A binder for small ribosomal subunit protein bS6 from Verrucomicrobiae faces a mixed chemical problem: the site is a sheet whose exposed nonpolar and aromatic side chains lie among charged ones, many of them arginines.

Target sequence: MKRKYEGVYVLKMQGQEEGVEEMVGSITKELESSGAALEQIDRLGRREFANTNHAKQSHGYYVQFQFEAEPAAIENVEARLKLNDQVMLQHYRRL

Starting minibinder, 71 residues: SKRDLIKKALDVLERRLAKLAAGGGDEDDEDDDDEVETSSSYEFLKNLYYILQDSLKKGQDDTKIVRIILN

Here is the predicted structure of the unmutated complex.
């Protein structure tokens, strides 16, 4: 049974935002390959980190996805994206 | 006001961070079942807390971040 979720991702920036759209596409593919149905993507933009313990990154790009998925899909997507070094942080909430 | 919304968001973040930090002490807290805890959830929420705390200090608004916390 599918439920609505929100996933927020913090993406690495290489001083510019050009790689962000490529990563948005990759996250989309991971969600869809796990059976998620995307409903909304909101680009929240660049934010400065309060500390620098994020592999020398001073800023990250925040993007919010809303999607429907089975609860088990969250674990699979999280595990796959954790291996991608362009995804610094990920956080999920059931809507 | 926008300051009031930021303060509300900070209160929500404090409660969520406290729950994650407690780990196993959930006997009296049933209301955060909508969160899907991952290994990065604490650090993620902590970073949002600092972002909004800085915005409050500088008198700046961050409606998009506030919305994802309060929505």
């Amino acid at each position: 049974m599918k439920r609505k979720y929100e996933g927020v991702y913090v993406l690495k920036m290489q001083g510019q935002e050009e790689g962000v759209e490529e990563m948005v596409g990759s996250i989309t593919k991971e969600l869809e390959s796990s059976g998620a149905a995307l409903e909304q993507i909101d680009r929240l933009g660049r934010r400065e980190f309060a500390n620098t313990n994020h592999a020398k990154q001073s800023h990250g790009y925040y993007v919010q996805f809303q999607f429907e998925a089975e609860p088990a899909a969250i674990e699979n997507v999280e595990a796959r994206l954790k291996l991608n070094d362009q995804v610094m942080l990920q956080h999920y909430r059931r809507l | 006001s926008k300051r009031d919304l930021i303060k509300k968001a900070l209160d929500v973040l404090e409660r969520r961070l406290a729950k994650l930090a407690a780990g196993g002490g959930d006997e009296d807290d049933e209301d955060d079942d909508d969160e899907v805890e991952t290994s990065s959830s604490y650090e993620f929420l902590k970073n949002l807390y600092y972002i909004l705390q800085d915005s409050l200090k500088k008198g700046q608004d961050d409606t998009k971040i506030v919305r994802i916390i309060l929505n």

None of these binders has been made or tested, so every structure and outcome is a prediction. Mutations are always in the binder, and each trial is compared with the working design, the best so far.

## Trial 1: I68E

Is I68E enhancing, neutral or detrimental for affinity?

Result: Predicted to be detrimental. I68, in the binder's third helix, rests against target V8 and L44. The glutamate variant cannot be placed reliably, so its contacts are unknown, but a charge probably suits this nonpolar patch poorly.

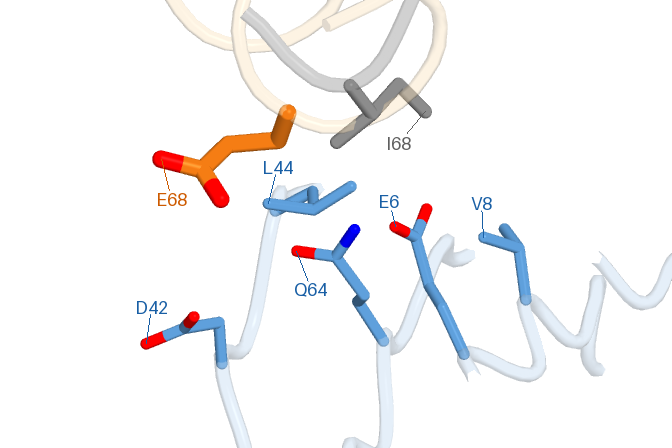
I68E near target V8, L44 and Q64, with the old side chain gray, the new one orange and target residues blue. In every panel, a dashed line is a polar contact in that particular model; only those that persist from model to model count as bonds in the text.

## Trial 2: D33G+E43K

Does D33G+E43K leave binding better or worse?

Result: Worse, by prediction. Loop residue D33 gives up its salt bridge to target R94. In the second helix, lysine at 43 still touches target L89 but loses the glutamate's hydrogen bond and packing with target H54. Either mutation could be responsible.

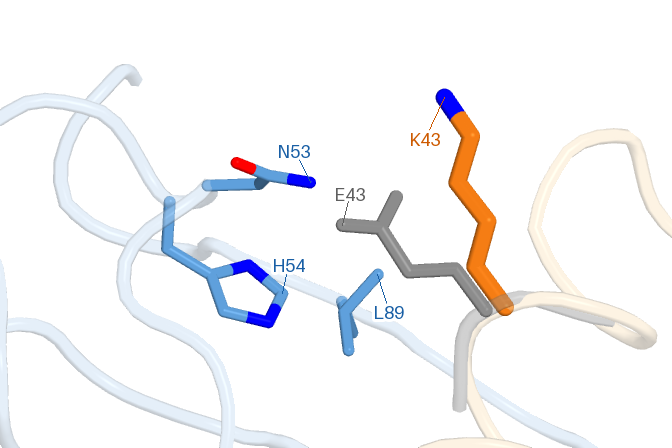
E43K beside target H54 and L89.

## Trial 3: E43Q

Should I worry about what E43Q does to binding?

Result: No, modelled binding is about the same, and E43 stays. Glutamine lies against target H54 and L89 without the hydrogen bond to H54, suggesting that neither this bond nor the negative charge adds much.

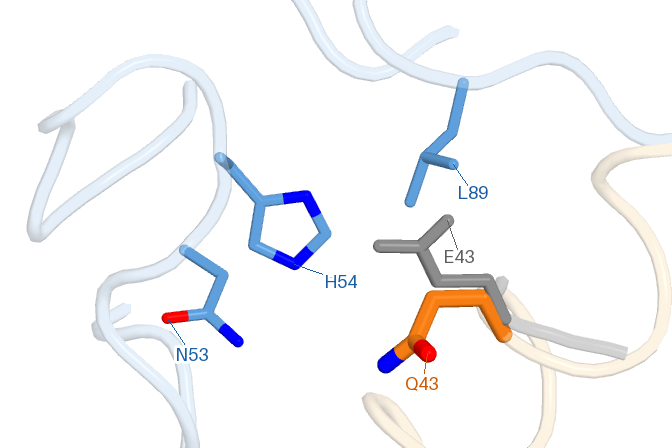
E43Q beside target H54 and L89.

## Trial 4: I68L

How does the I68L variant bind compared with the working design?

Result: It is predicted to bind far more tightly and becomes the working design. Leucine keeps the contact with target V8 and trades target L44 for Q64. It is as nonpolar as isoleucine but branches farther from the backbone, so shape probably explains the gain.

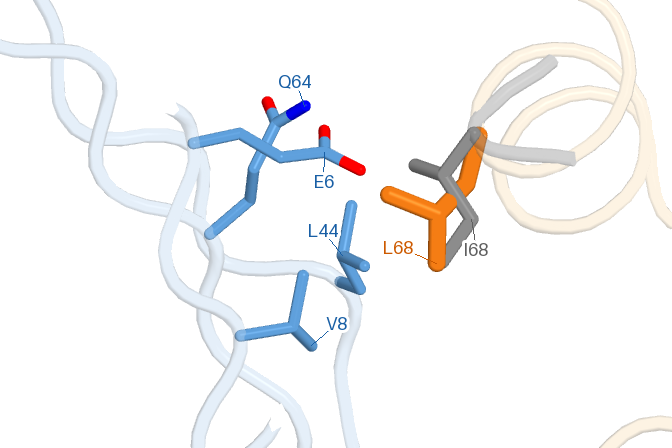
I68L among target V8, L44 and Q64.

## Trial 5: R67Y+L68D

Does R67Y+L68D count as enhancing, neutral or detrimental?

Result: Strongly detrimental to computed affinity. R67 forms a salt bridge with target D42, and L68 covers target V8 and Q64; the variant has no dependable bound arrangement. An acid at 68 is again a plausible cause, though R67Y may share the blame.

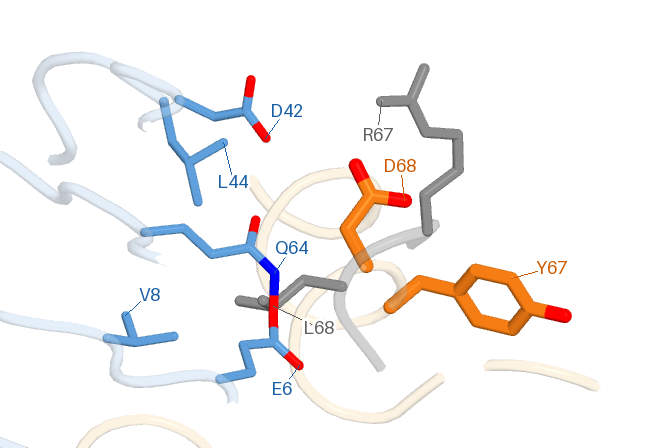
R67Y+L68D near target V8, D42 and Q64.

## Trial 6: S40D

Is binding better or worse with S40D?

Result: Better in the model, so D40 is carried forward. At the start of the second helix, serine touches target L89 and Q90. Aspartate keeps the L89 contact and hydrogen-bonds to the Q90 backbone, as serine does in the starting design. Its charge may also suit the helix's amino end and nearby target K82.

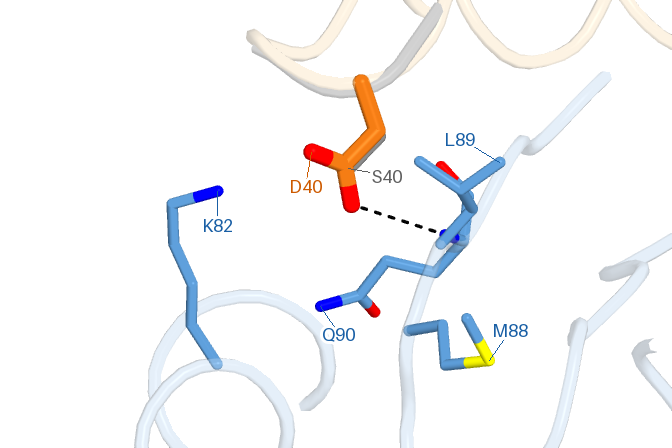
S40D with target K82, L89 and Q90.

## Trial 7: E35D+D62I

Is E35D+D62I any cause for concern?

Result: Yes, binding is predicted to worsen greatly. Aspartate at loop position 35 adds a hydrogen bond to the existing contact with target H91, but isoleucine at loop position 62 forfeits the salt bridge to target R47. Binder T38, F44 and L45 also lose contacts with target Q90, L89 and H91, respectively. The mutations' separate effects are unknown.

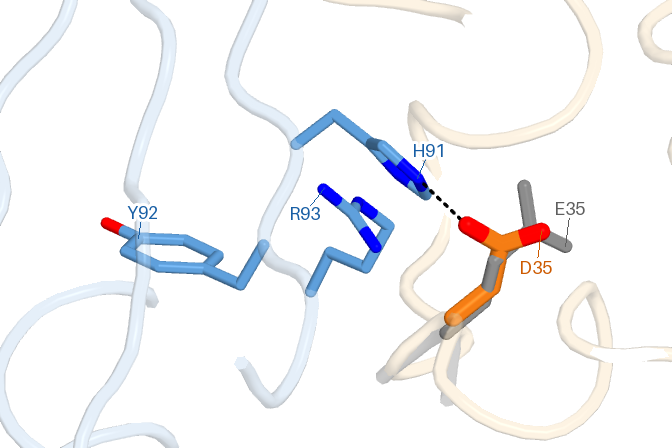
E35D next to target H91, Y92 and R93.

## Trial 8: D34Y+D40Q

How does binding with D34Y+D40Q compare?

Result: It is expected to be weaker. Tyrosine at loop position 34 keeps the backbone hydrogen bond to target R94 but loses the salt bridge and packing that D34 now makes there. Q40 retains the contacts of D40 and adds a bond to the target M88 backbone, while binder T38 loses its bond to target Q90. Removing acids near basic target residues may be the cost, but neither mutation is isolated.

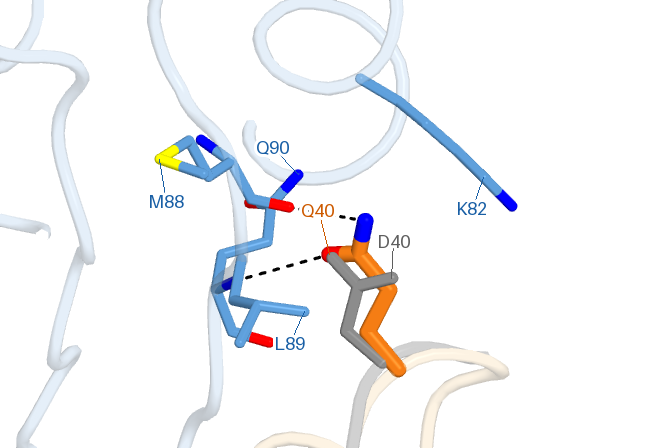
D40Q with target M88, L89 and Q90.

## Trial 9: F44H+D62W

Is the effect of F44H+D62W enhancing, neutral or detrimental?

Result: Predicted to be severely detrimental. F44, in the second helix, nestles among target V8, V10, Y62, L89 and H91, while D62 pairs with target R47. The variant's placement is uncertain. Smaller, more polar histidine probably fills that patch poorly, and tryptophan cannot form a salt bridge; either could matter.

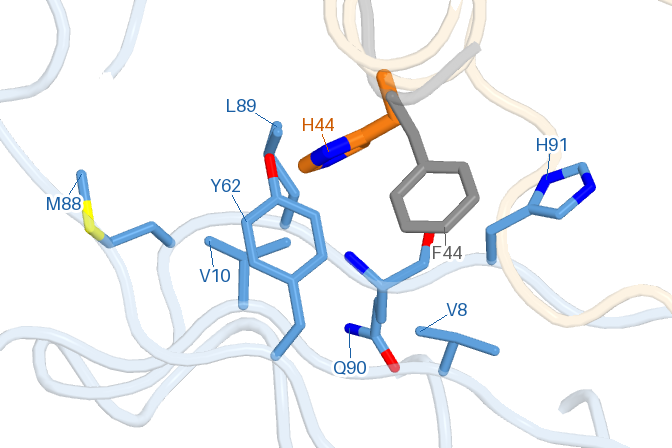
F44H, overlaid on the earlier design's pose, among target V8, V10, Y62, L89 and H91.

## Trial 10: D34G+V36I

Does D34G+V36I make for better or worse binding?

Result: Better, as computed, and both mutations join the working design. In the loop, I36 keeps valine's contacts with target Y5 and Y92, including the backbone bond to Y92, and also reaches target I74. G34 retains only the backbone bond to target R94, whose salt bridge passes to binder D32. Binder E35 gains a hydrogen bond to target H91, while binder T38 and L45 let go of target Q90 and H91. Fuller packing and a more flexible loop could both contribute.

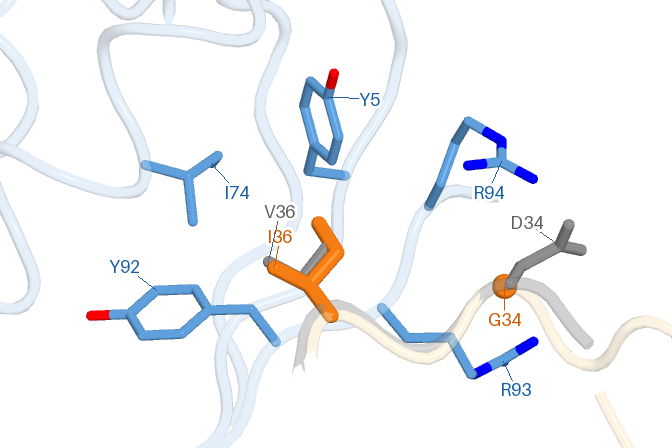
D34G+V36I with target Y5, I74, Y92 and R94.

## Trial 11: I36D

Need I worry about binding with I36D?

Result: Yes, it is predicted to weaken. Aspartate leaves target Y5, I74 and Y92 and touches H91 instead. The loop's backbone bonds to target Y92 and R94 disappear, although binder T38 and S39 gain contacts. A charge seems ill suited to this nonpolar spot.

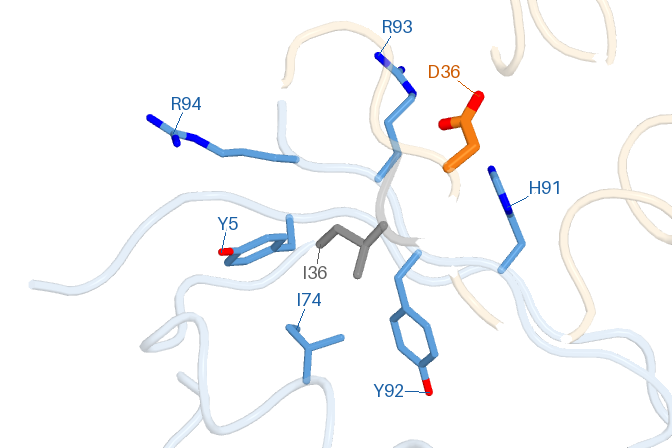
I36D near target Y5, I74, H91 and Y92.

## Trial 12: E43Q

How does the current working design bind once it carries E43Q?

Result: About as it does without it, in the model, so E43 remains. Glutamine again drops the hydrogen bond to target H54 while staying against H54 and L89, so that bond looks dispensable here too.

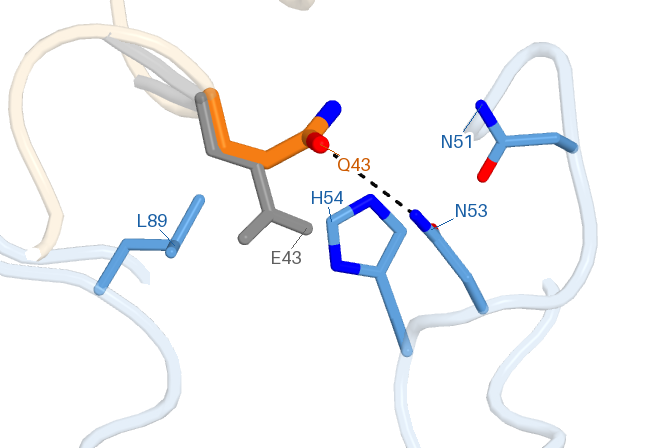
E43Q with target N51, N53, H54 and L89.

## Trial 13: I36N

Would you class I36N as enhancing, neutral or detrimental?

Result: Detrimental to predicted affinity. Asparagine preserves the backbone bond and packing with target Y92 but loses target Y5 and I74. Binder E35 and T38 gain contacts, while F44 parts from target L89. Since an uncharged polar residue also falls short, position 36 appears to need nonpolar bulk.

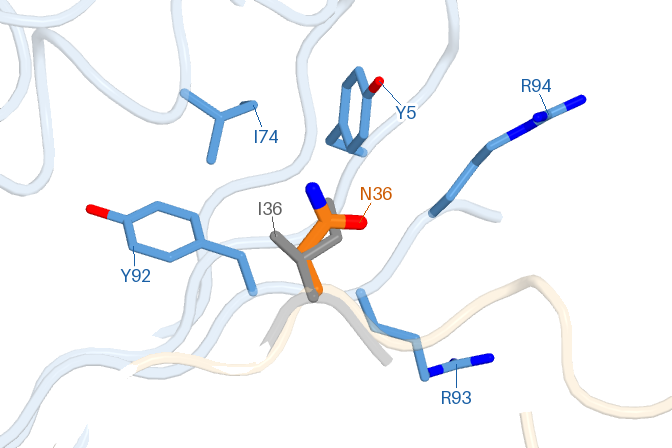
I36N near target Y5, I74 and Y92.

## Trial 14: D32Q

Is the binder better or worse off with D32Q?

Result: Neither; computed binding is about equal, and D32 stays. This loop position loses its salt bridge to target R94 and makes no lasting replacement. Binder L45 regains target H91 as binder N47 leaves target F49. The bridge may be worth little, or its loss may be offset.

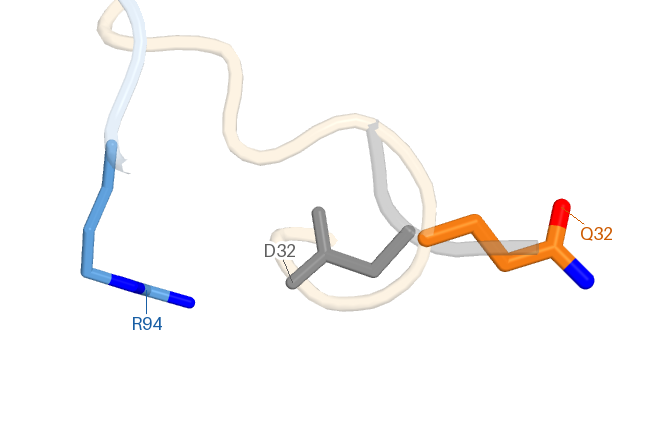
D32Q beside target R94.

## Trial 15: L48F

Should L48F worry me?

Result: Yes, binding is expected to be much weaker. Both leucine and phenylalanine at this second-helix position touch target Y62, but in the variant binder F44 loses its own contact with Y62. The larger ring may crowd F44, a helical turn away.

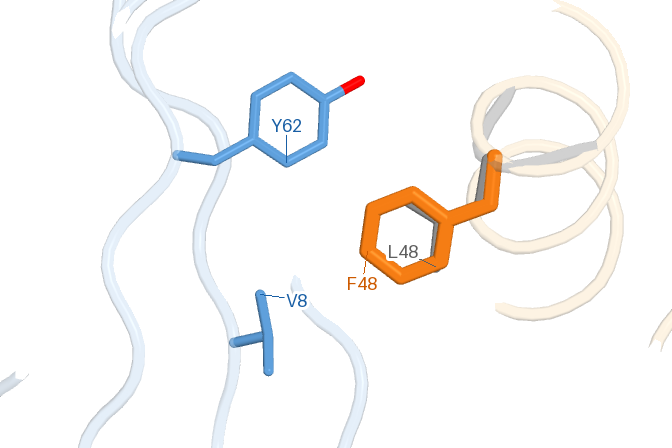
L48F with target V8 and Y62.

## Trial 16: T63E

How does the T63E variant compare in binding?

Result: It is predicted to bind about as the working design does, and T63 stays. Neither side chain at this third-helix position makes lasting contact with the target, which probably explains the indifference.

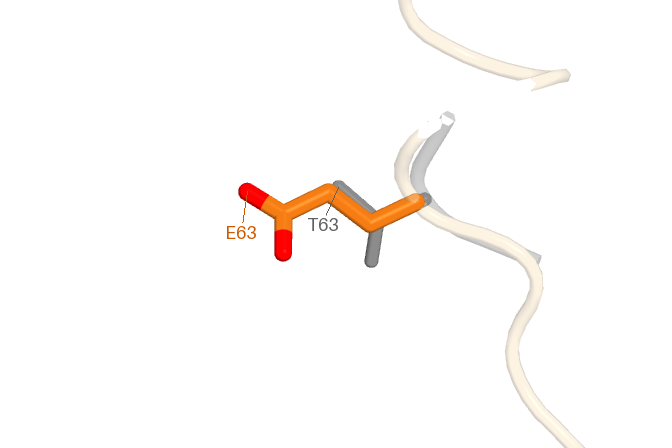
T63E, with no target residue close enough to draw.

## What this target wants

The best design overall carries D34G+V36I+S40D+I68L. It is predicted to bind far better than the start, with a confidently modelled interface.

Final sequence: SKRDLIKKALDVLERRLAKLAAGGGDEDDEDDDGEIETSDSYEFLKNLYYILQDSLKKGQDDTKIVRLILN

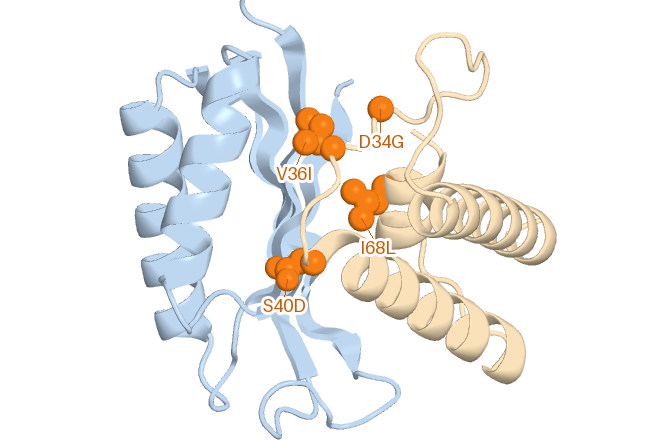
The final complex, with the target pale blue, the binder pale orange and side chains that differ from the start as orange spheres.

The predictions favor well-fitted nonpolar side chains on the target's sheet: leucine at binder position 68 against target V8 and Q64, isoleucine at 36 against target Y5, I74 and Y92, and leucine at 48 against target Y62. Binder F44 fills the central patch, though it is never mutated alone.

Around these, they favor a loop that pairs its backbone with target Y92 and R94, aspartate at binder position 40 by target Q90, and probably aspartate at 62 facing target R47. Binder positions 32 and 43 tolerate glutamine, and 63 tolerates glutamate. The predictions argue against acids at 68, polar residues at 36 and a bulky ring at 48.